Fitting a nanobody to a helical patch of a MalT-like TPR protein

A helical surface that mixes aromatic rings with acidic and basic side chains poses an awkward chemical problem. A binder has to cover the greasy parts without stranding a charge, using loops that must still fold comfortably. The target here was such a surface, on a MalT-like TPR region domain-containing protein from Sclerotinia sclerotiorum, and the binder was a 125-residue nanobody. Every structure and every effect on binding below was computed, and none was measured.

Target sequence, possibly one domain of the protein: MYTIPELSELSESPESPELPQLSEITHEYNSAHHQTNPTFAEQGHPKDAPEISKRAFKQYVNLQLIKSCALLEISELDQALGHVEEALFIAEDKNLFYEISKCHLYRGLCFIEMKRWREAKIALVRGVNVRGWGGRVEELMREVQMRIDEDKRGRNQEA

Starting nanobody: QVQLVESGGGSVQAGGSLRLSCAASGQTSSINVVGWFRQAPGKEREGVAALNTNYGLTYYADSVKGRFTVSLDNAKNTVYLQMNSLKPEDTALYYCAASTSIFLSSFMRGNADYWGQGTQVTVSA

Folding the sequences together gives this model.
């Protein structure tokens, strides 16, 4: 069974200064949402309401990715993927383009642990532009390709 | 168990507004996502709007963005759907739904644990 040591380092956050603590994420989100909710009710037209801060949505997305990393460390793979998929759902809806790339990188990491090599390859390609990951992503893609090739040889030998 | 009861449906002319209510009762502390679905005649049920109760995060289907607002009154355990600028294509049976899952994504795909019986909204041209 292949374990990726970088997932342990990833749960420490490769951009640690940029990943706030959970309590900080929750506080900023509640403050932004509180200010937005009264505005929605008072305007009567949701399209005229100020957008809930992109910062709050970015923080929610990053919270889901942090939870995914923690779950990967304890091999709760389906739950880890669920948190990444939730993050991606929100990031796509809010056009958070950088966060979309982060979500795809983390999907790739989940698929690697699940040994879903082809899905990992596709996700990693979409996640190549995440800050601080360039060389790591290329290494992961090479490893994933080797695993795809090994699976092909194994199936051909059994056939 | 959670029970959901919708109200506020009715008939309105295009351009008008309606406010749907959904009173929740029972073990509501287990609920993490609430929202609204609709089903027009001959169509599949679709997610309309949802709210994560822990973070107040909202999600809207593209067809209703800018026109509909979902909100929650925790004191009354009541979920609202404010529908403005209504169009004939908004005509449908509207369902309140609730989920113990924390995920808006799974909820909007129709994975909800509790469902109301629905309230009819009819928008005439």
């Amino acid at each position: 069974m292949y374990t990726i040591p970088e997932l342990s380092e990833l749960s420490e956050s490769p951009e640690s200064p940029e990943l706030p603590q959970l309590s900080e994420i929750t506080h900023e989100y509640n403050s932004a949402h509180h200010q937005t909710n009264p505005t929605f009710a008072e305007q009567g037209h949701p399209k005229d309401a100020p957008e809930i801060s992109k910062r709050a949505f970015k923080q929610y997305v990053n919270l889901q990715l942090i939870k995914s990393c923690a779950l990967l460390e304890i091999s709760e793979l389906d739950q880890a993927l669920g948190h990444v998929e939730e993050a991606l759902f929100i990031a796509e809806d809010k056009n958070l383009f950088y966060e979309i790339s982060k979500c795809h990188l983390y999907r790739g990491l989940c698929f690697i642990e699940m040994k879903r090599w082809r899905e990992a390859k596709i996700a990693l390609v979409r996640g190549v532009n995440v800050r601080g990951w360039g060389g790591r992503v290329e290494e992961l893609m090479r490893e994933v390709q080797m695993r795809i090739d090994e699976d092909k040889r194994g199936r051909n030998q059994e056939a | 168990q959670v029970q959901l009861v919708e109200s506020g449906g009715g008939s309105v002319q295009a351009g008008g507004s309606l406010r749907l209510s959904c009173a929740a009762s029972g073990q509501t502390s287990s609920i993490n996502v609430v929202g609204w679905f609709r089903q027009a005649p001959g169509k599949e049920r679709e997610g309309v709007a949802a709210l994560n109760t822990n973070y107040g995060l909202t999600y809207y289907a593209d067809s209703v963005k800018g026109r509909f607002t979902v909100s929650l009154d925790n004191a009354k355990n009541t979920v609202y759907l404010q529908m403005n600028s209504l169009k004939p294509e908004d005509t449908a049976l509207y369902y309140c739904a609730a989920s113990t899952s924390i995920f808006l994504s799974s909820f909007m795909r129709g994975n909800a644990d509790y469902w109301g019986q629905g309230t009819q909204v009819t928008v005439s041209a």

Numbering runs sequentially along each chain, with no antibody scheme. In the starting model, CDR2 laid Y55 and L57 against an aromatic patch that included target Y60, and Y59 against target F89 and D93. CDR3 residues 103 to 105 gathered around target E86, while M108 touched target F89. Framework K65 formed a salt bridge with target D93, with the like-charged binder D62 nearby. Each step mutated the best design so far, the incumbent, and was compared with it.

The first step was Y55->H/L104->F. Binder Y55 had touched target Y29, Y60 and L63 and made a backbone hydrogen bond to Y29, while L104 bonded through its backbone to target E86. Predicted affinity was far lower. The variant had no reliable placement on the target, so neither the smaller, more polar ring at 55 nor the bulkier side chain at 104 could be singled out.

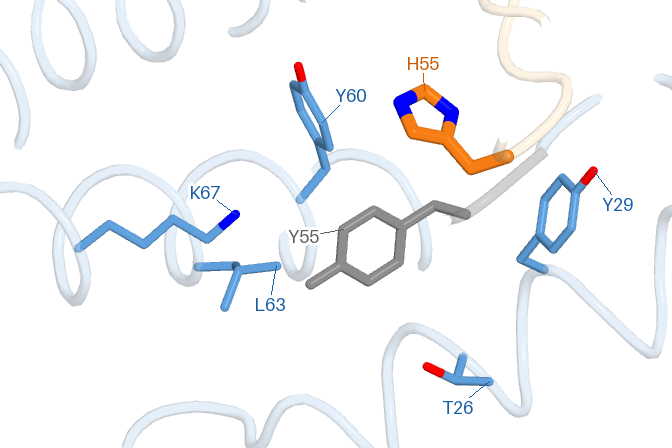
Y55->H near target Y29, Y60 and L63, with the old side chain in gray, the new one in orange and target residues in blue. The close-ups each come from a single predicted structure, whose polar contacts are dashed; the description keeps to bonds found in a majority of the models.

L104->R/S105->D changed two binder residues whose backbones bonded to target E86. S105 also made a side-chain hydrogen bond to it and touched target F89. The modelled interaction became much weaker, and no trustworthy pose emerged. Aspartate would replace a hydrogen-bond donor with a negative charge beside a glutamate, a plausible liability, though the arginine may also have mattered.

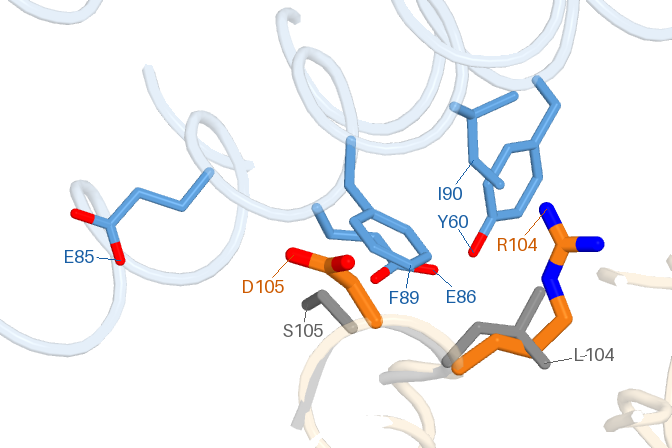
L104->R/S105->D with target E85, E86, F89 and I90.

Next came L57->I/L104->S. Binder L57 had rested against target F57 and Y60, and L104 supplied its backbone bond to E86. Predicted affinity fell sharply, leaving the binding position uncertain. Serine keeps the backbone group needed for that bond, so a lost role of the leucine side chain, perhaps in shaping the loop, was one possibility.

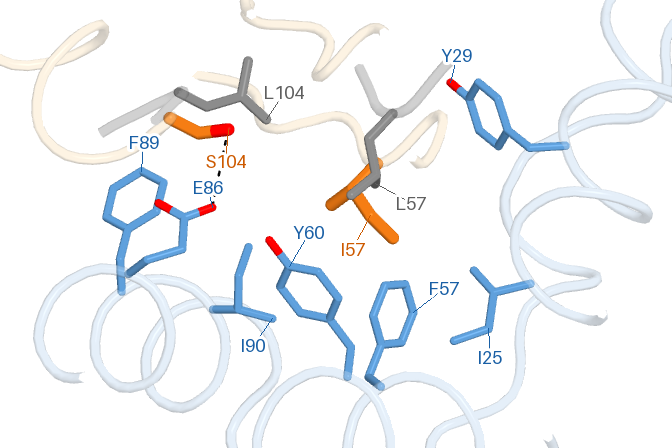
L57->I/L104->S with target F57, Y60, E86 and I90.

Y55->I/I102->E removed the tyrosine that spanned target Y29, Y60 and L63, along with an isoleucine that only grazed target Y60, H83 and E86. The modelled interaction got stronger, and this design became the incumbent. In a shifted pose, binder I55 touched target T26 and Y60, and E102 formed a salt bridge with target K67. Turning a little-used hydrophobic residue into a partner for lysine seems a likely benefit, although the two mutations were not separated.

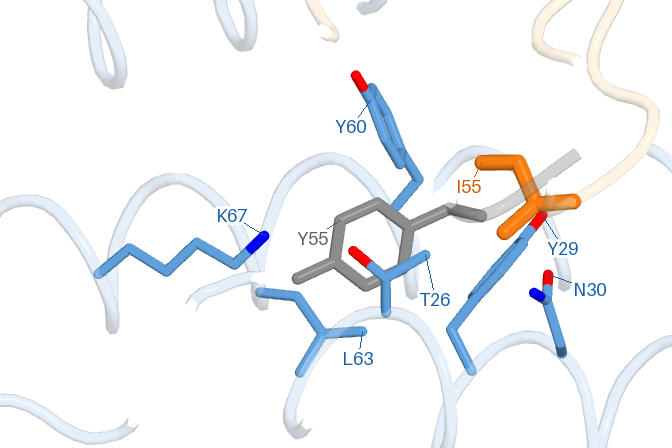
Y55->I among target T26, Y29, Y60, L63 and K67.

N54->L/L104->P altered two binder residues that made backbone hydrogen bonds, to target N30 and E86 respectively. Predicted affinity was far lower, and the complex could not be modelled with confidence. Proline lacks a backbone NH to offer a carboxylate and restricts the loop. Still, all four replacements of L104 had come with large losses, each alongside another mutation, so the cause may go beyond proline.

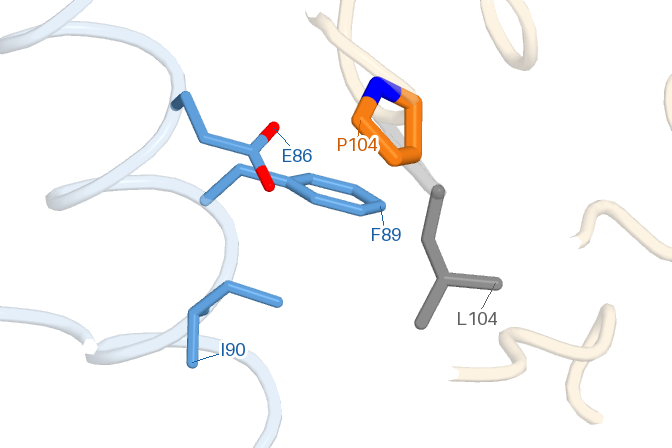
L104->P beside target E86, F89 and I90.

V33->N/A112->F involved CDR1 and CDR3 positions with no consistent target contact. Predicted affinity was essentially unchanged, and the incumbent stayed. Neither new side chain engaged the target. A backbone hydrogen bond appeared between binder T58 and target K94, without evident net benefit.

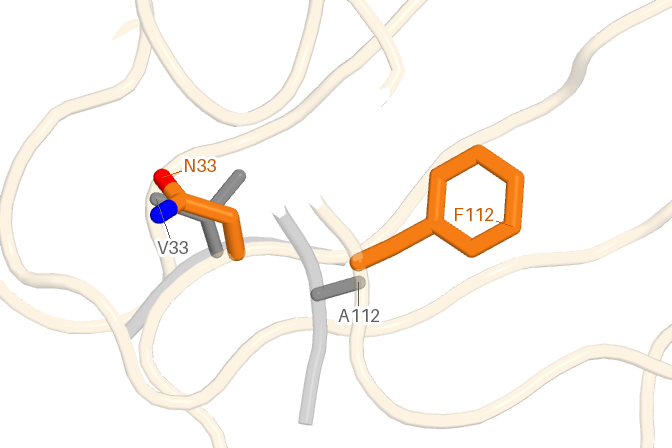
V33->N/A112->F, with no target residue close enough to draw.

I55->Y/F103->D restored the tyrosine where isoleucine had touched target T26 and Y60, and replaced a ring lying across target G82, H83 and E86. The modelled interaction weakened greatly. The pose moved, binder Y55 contacted only Y60, and D103 sat against E86. Losing a nonpolar cover while bringing two negative charges together probably hurt, and the tyrosine may have contributed.

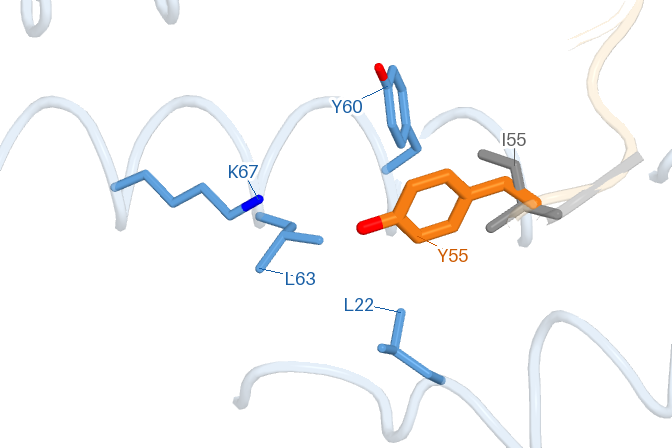
I55->Y with target L22, Y60, L63 and K67.

With I55->S/G56->M, the binder traded the isoleucine touching target T26 and Y60 for a small polar residue and added a side chain at a glycine that had no lasting contact. Predicted affinity stayed about level, so neither mutation was kept. In the altered pose, S55 just brushed Y60 and M56 reached target F40. The new hydrophobic contact may have offset the diminished one.

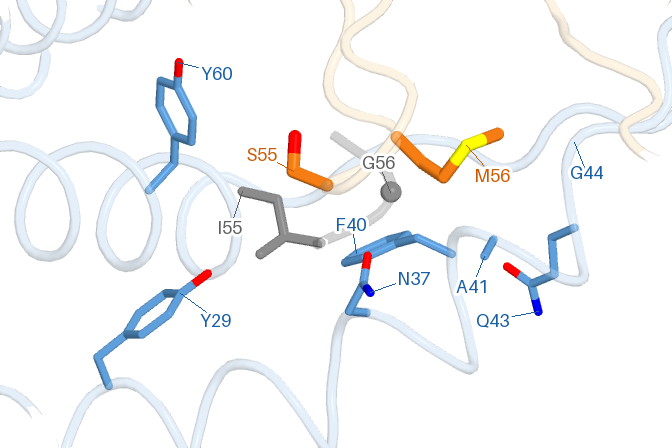
I55->S/G56->M near target Y29, F40 and Y60.

Y59->P/F103->W changed two binder aromatics, the tyrosine against target F89 and D93 and the phenylalanine over G82, H83 and E86. A large drop in predicted affinity followed, with no dependable binding geometry. Proline could have removed a contact and disturbed the CDR2 strand, or tryptophan could have been too large for its site.

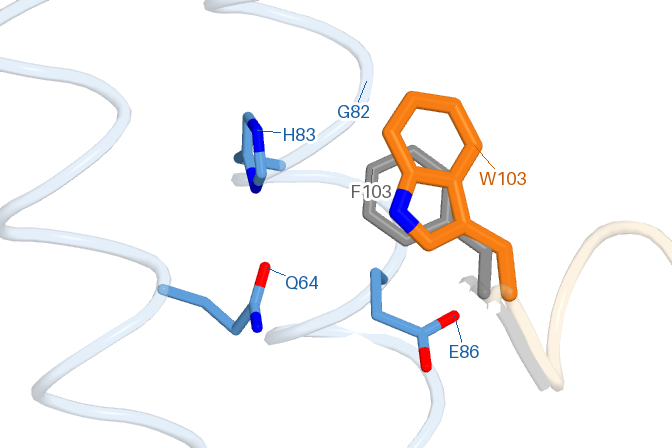
F103->W with target Q64, G82, H83 and E86.

N54->K/F103->Y replaced the asparagine whose backbone bonded to target N30 and added a hydroxyl to the ring over G82, H83 and E86. The modelled interaction was weaker. After a shift in pose, binder K54 had no persistent partner, while Y103 kept the ring's contacts and gained a hydrogen bond to H83. That bond may not have repaid the cost of desolvating the hydroxyl, or losing the N30 bond may have outweighed it.

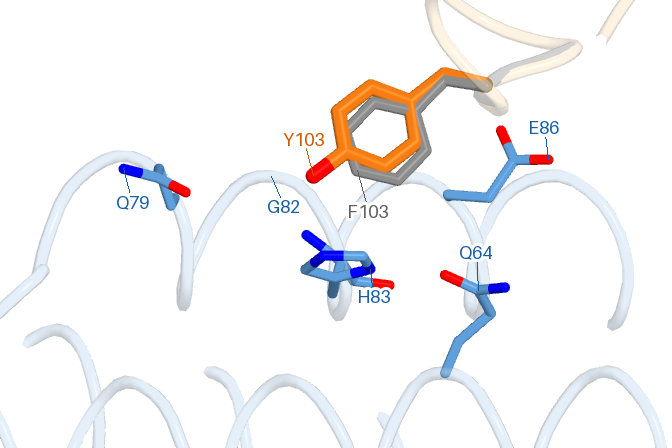
F103->Y with target Q64, G82, H83 and E86.

L57->I/F103->L moved a branch point in the side chain touching target F57 and Y60, and shrank the one covering G82, H83 and E86. Predicted affinity was much higher, making this the incumbent. The pose shifted, with binder I57 retaining both aromatic partners, L103 touching only E86, and E102 now also resting against target H83. These contacts do not readily explain so large a gain, though beta-branched isoleucine may suit the CDR2 strand. L57->I had also been part of an earlier large loss, which suggests that L104->S or the different background was responsible there.

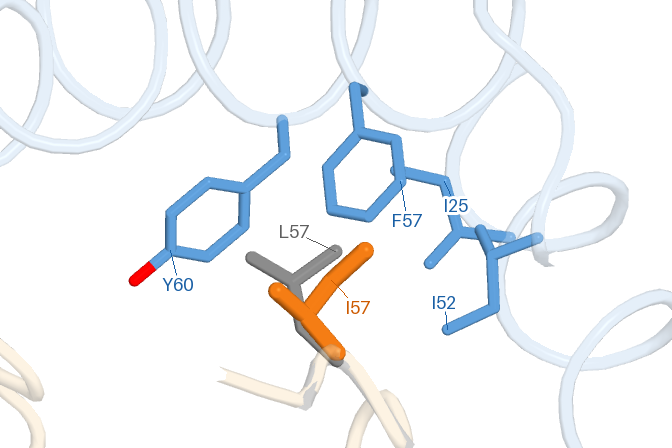
L57->I with target I25, I52, F57 and Y60.

I55->Y/E102->I returned two binder positions to their starting residues. I55 by now touched only target Y60, and E102 bridged to K67 and lay against H83. The modelled interaction became far weaker. Y55 regained target Y29 and L63 alongside Y60 and made a backbone bond to H33, while I102 kept H83 but could not form the salt bridge. The tyrosine's broader contacts did not rescue the design, consistent with the charge pair being valuable or with tyrosine fitting less well than it appeared to.

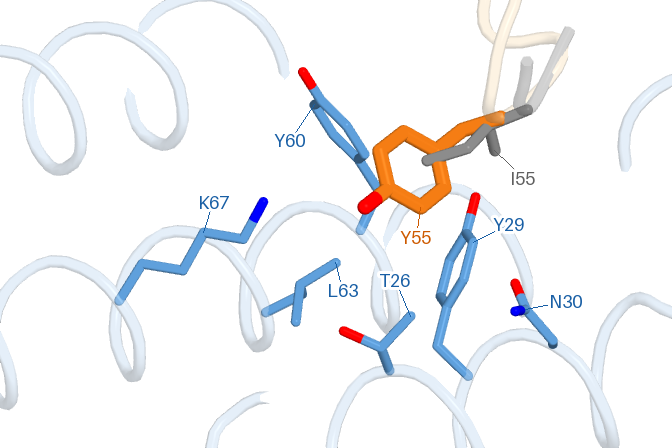
I55->Y among target Y29, Y60, L63 and K67.

I57->F/E102->L enlarged the binder residue against target F57 and Y60 and removed the glutamate contacting K67 and H83. Predicted affinity dropped steeply, and no credible pose was found. This was a second large loss involving a hydrophobic replacement for E102, although a ring at binder position 57 could also have crowded the target's aromatics.

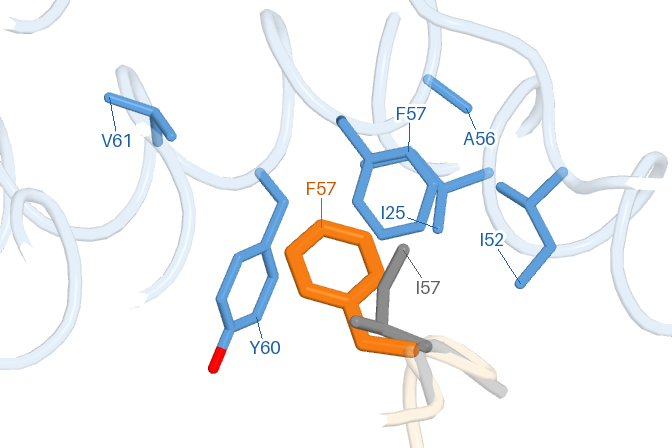
I57->F with target I52, F57, Y60 and V61.

I55->L/I57->L swapped isomers at two binder positions, both touching target Y60 and the second also target F57. The modelled interaction was much weaker. Both leucines kept those partners, but the pose changed and binder E102 lost its contact with H83. Since size and hydrophobicity were essentially unchanged, side-chain shape was the likely issue. The result fitted a preference for isoleucine at 57 without isolating it.

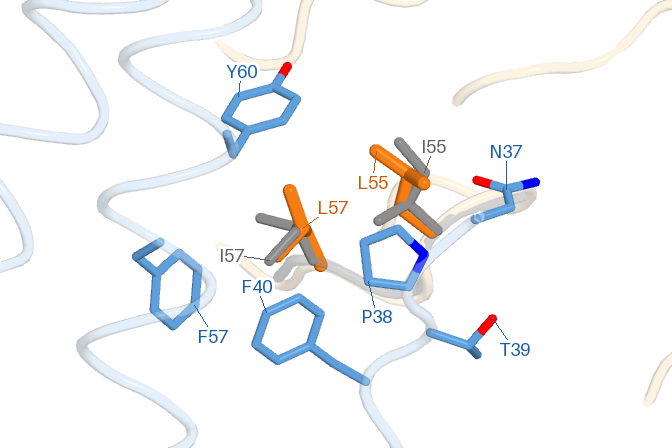
I55->L/I57->L with target F40, F57 and Y60.

I55->M/L103->F placed a flexible, unbranched side chain where isoleucine touched target Y60, and restored the ring where leucine touched E86. Predicted affinity rose, and the variant took over as incumbent. Binder M55 stayed against Y60 and F103 again covered G82, H83 and E86, while E102 no longer touched H83. Either the wider coverage or methionine's adaptability could have helped. Because phenylalanine could return with a gain, I57 looked the likelier source of the large improvement from L57->I/F103->L.

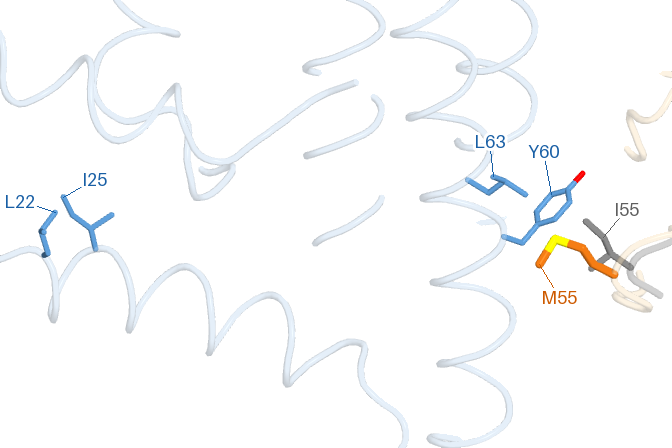
I55->M near target L22, I25, Y60 and L63.

I57->S/Y59->F removed the binder's hydrophobic side chain against target F57 and Y60, and the hydroxyl from the tyrosine against F89 and D93. Predicted affinity was far lower, with no convincing placement of the nanobody. Serine would probably leave the aromatic pair poorly covered, though the missing hydroxyl near D93 could also have counted.

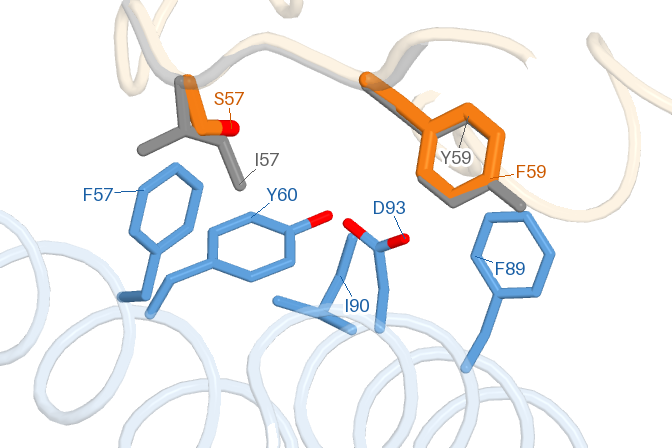
I57->S/Y59->F with target F57, Y60, F89 and D93.

The best design overall was the incumbent produced by I55->M/L103->F. It differed from the start by Y55->M/L57->I/I102->E, with a confidently modelled interface and much higher predicted affinity.

Final nanobody: QVQLVESGGGSVQAGGSLRLSCAASGQTSSINVVGWFRQAPGKEREGVAALNTNMGITYYADSVKGRFTVSLDNAKNTVYLQMNSLKPEDTALYYCAASTSEFLSSFMRGNADYWGQGTQVTVSA

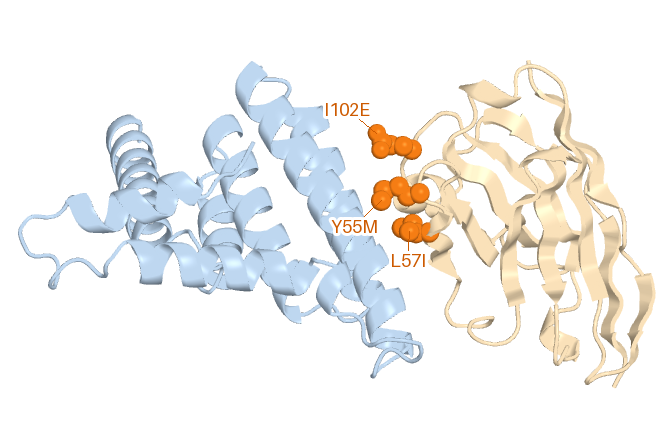
The final complex, with the target in pale blue, the binder in pale orange and side chains that differ from the start as orange spheres.

Against this target, the predictions favor nonaromatic hydrophobic side chains over target F57 and Y60, with isoleucine at binder position 57 and methionine or isoleucine at 55. They favor glutamate at 102 to pair with target K67, and phenylalanine at 103 across G82, H83 and E86, with leucine also workable. Binder L104 and S105 hold target E86 through hydrogen bonds and, in the final model, touch I90 and F89 respectively. Binder Y59 and M108 also cover F89, and K65 pairs with target D93.

The predictions argue against placing aspartate beside target E86, making binder E102 hydrophobic, putting serine or phenylalanine at 57, adding bulk at 103, and replacing L104 or Y59. Since every step changed two residues, each preference is an inference from pairs. Together they point to closely fitted hydrophobic shapes and complementary charges, as extra contacts alone did not ensure a stronger modelled interaction.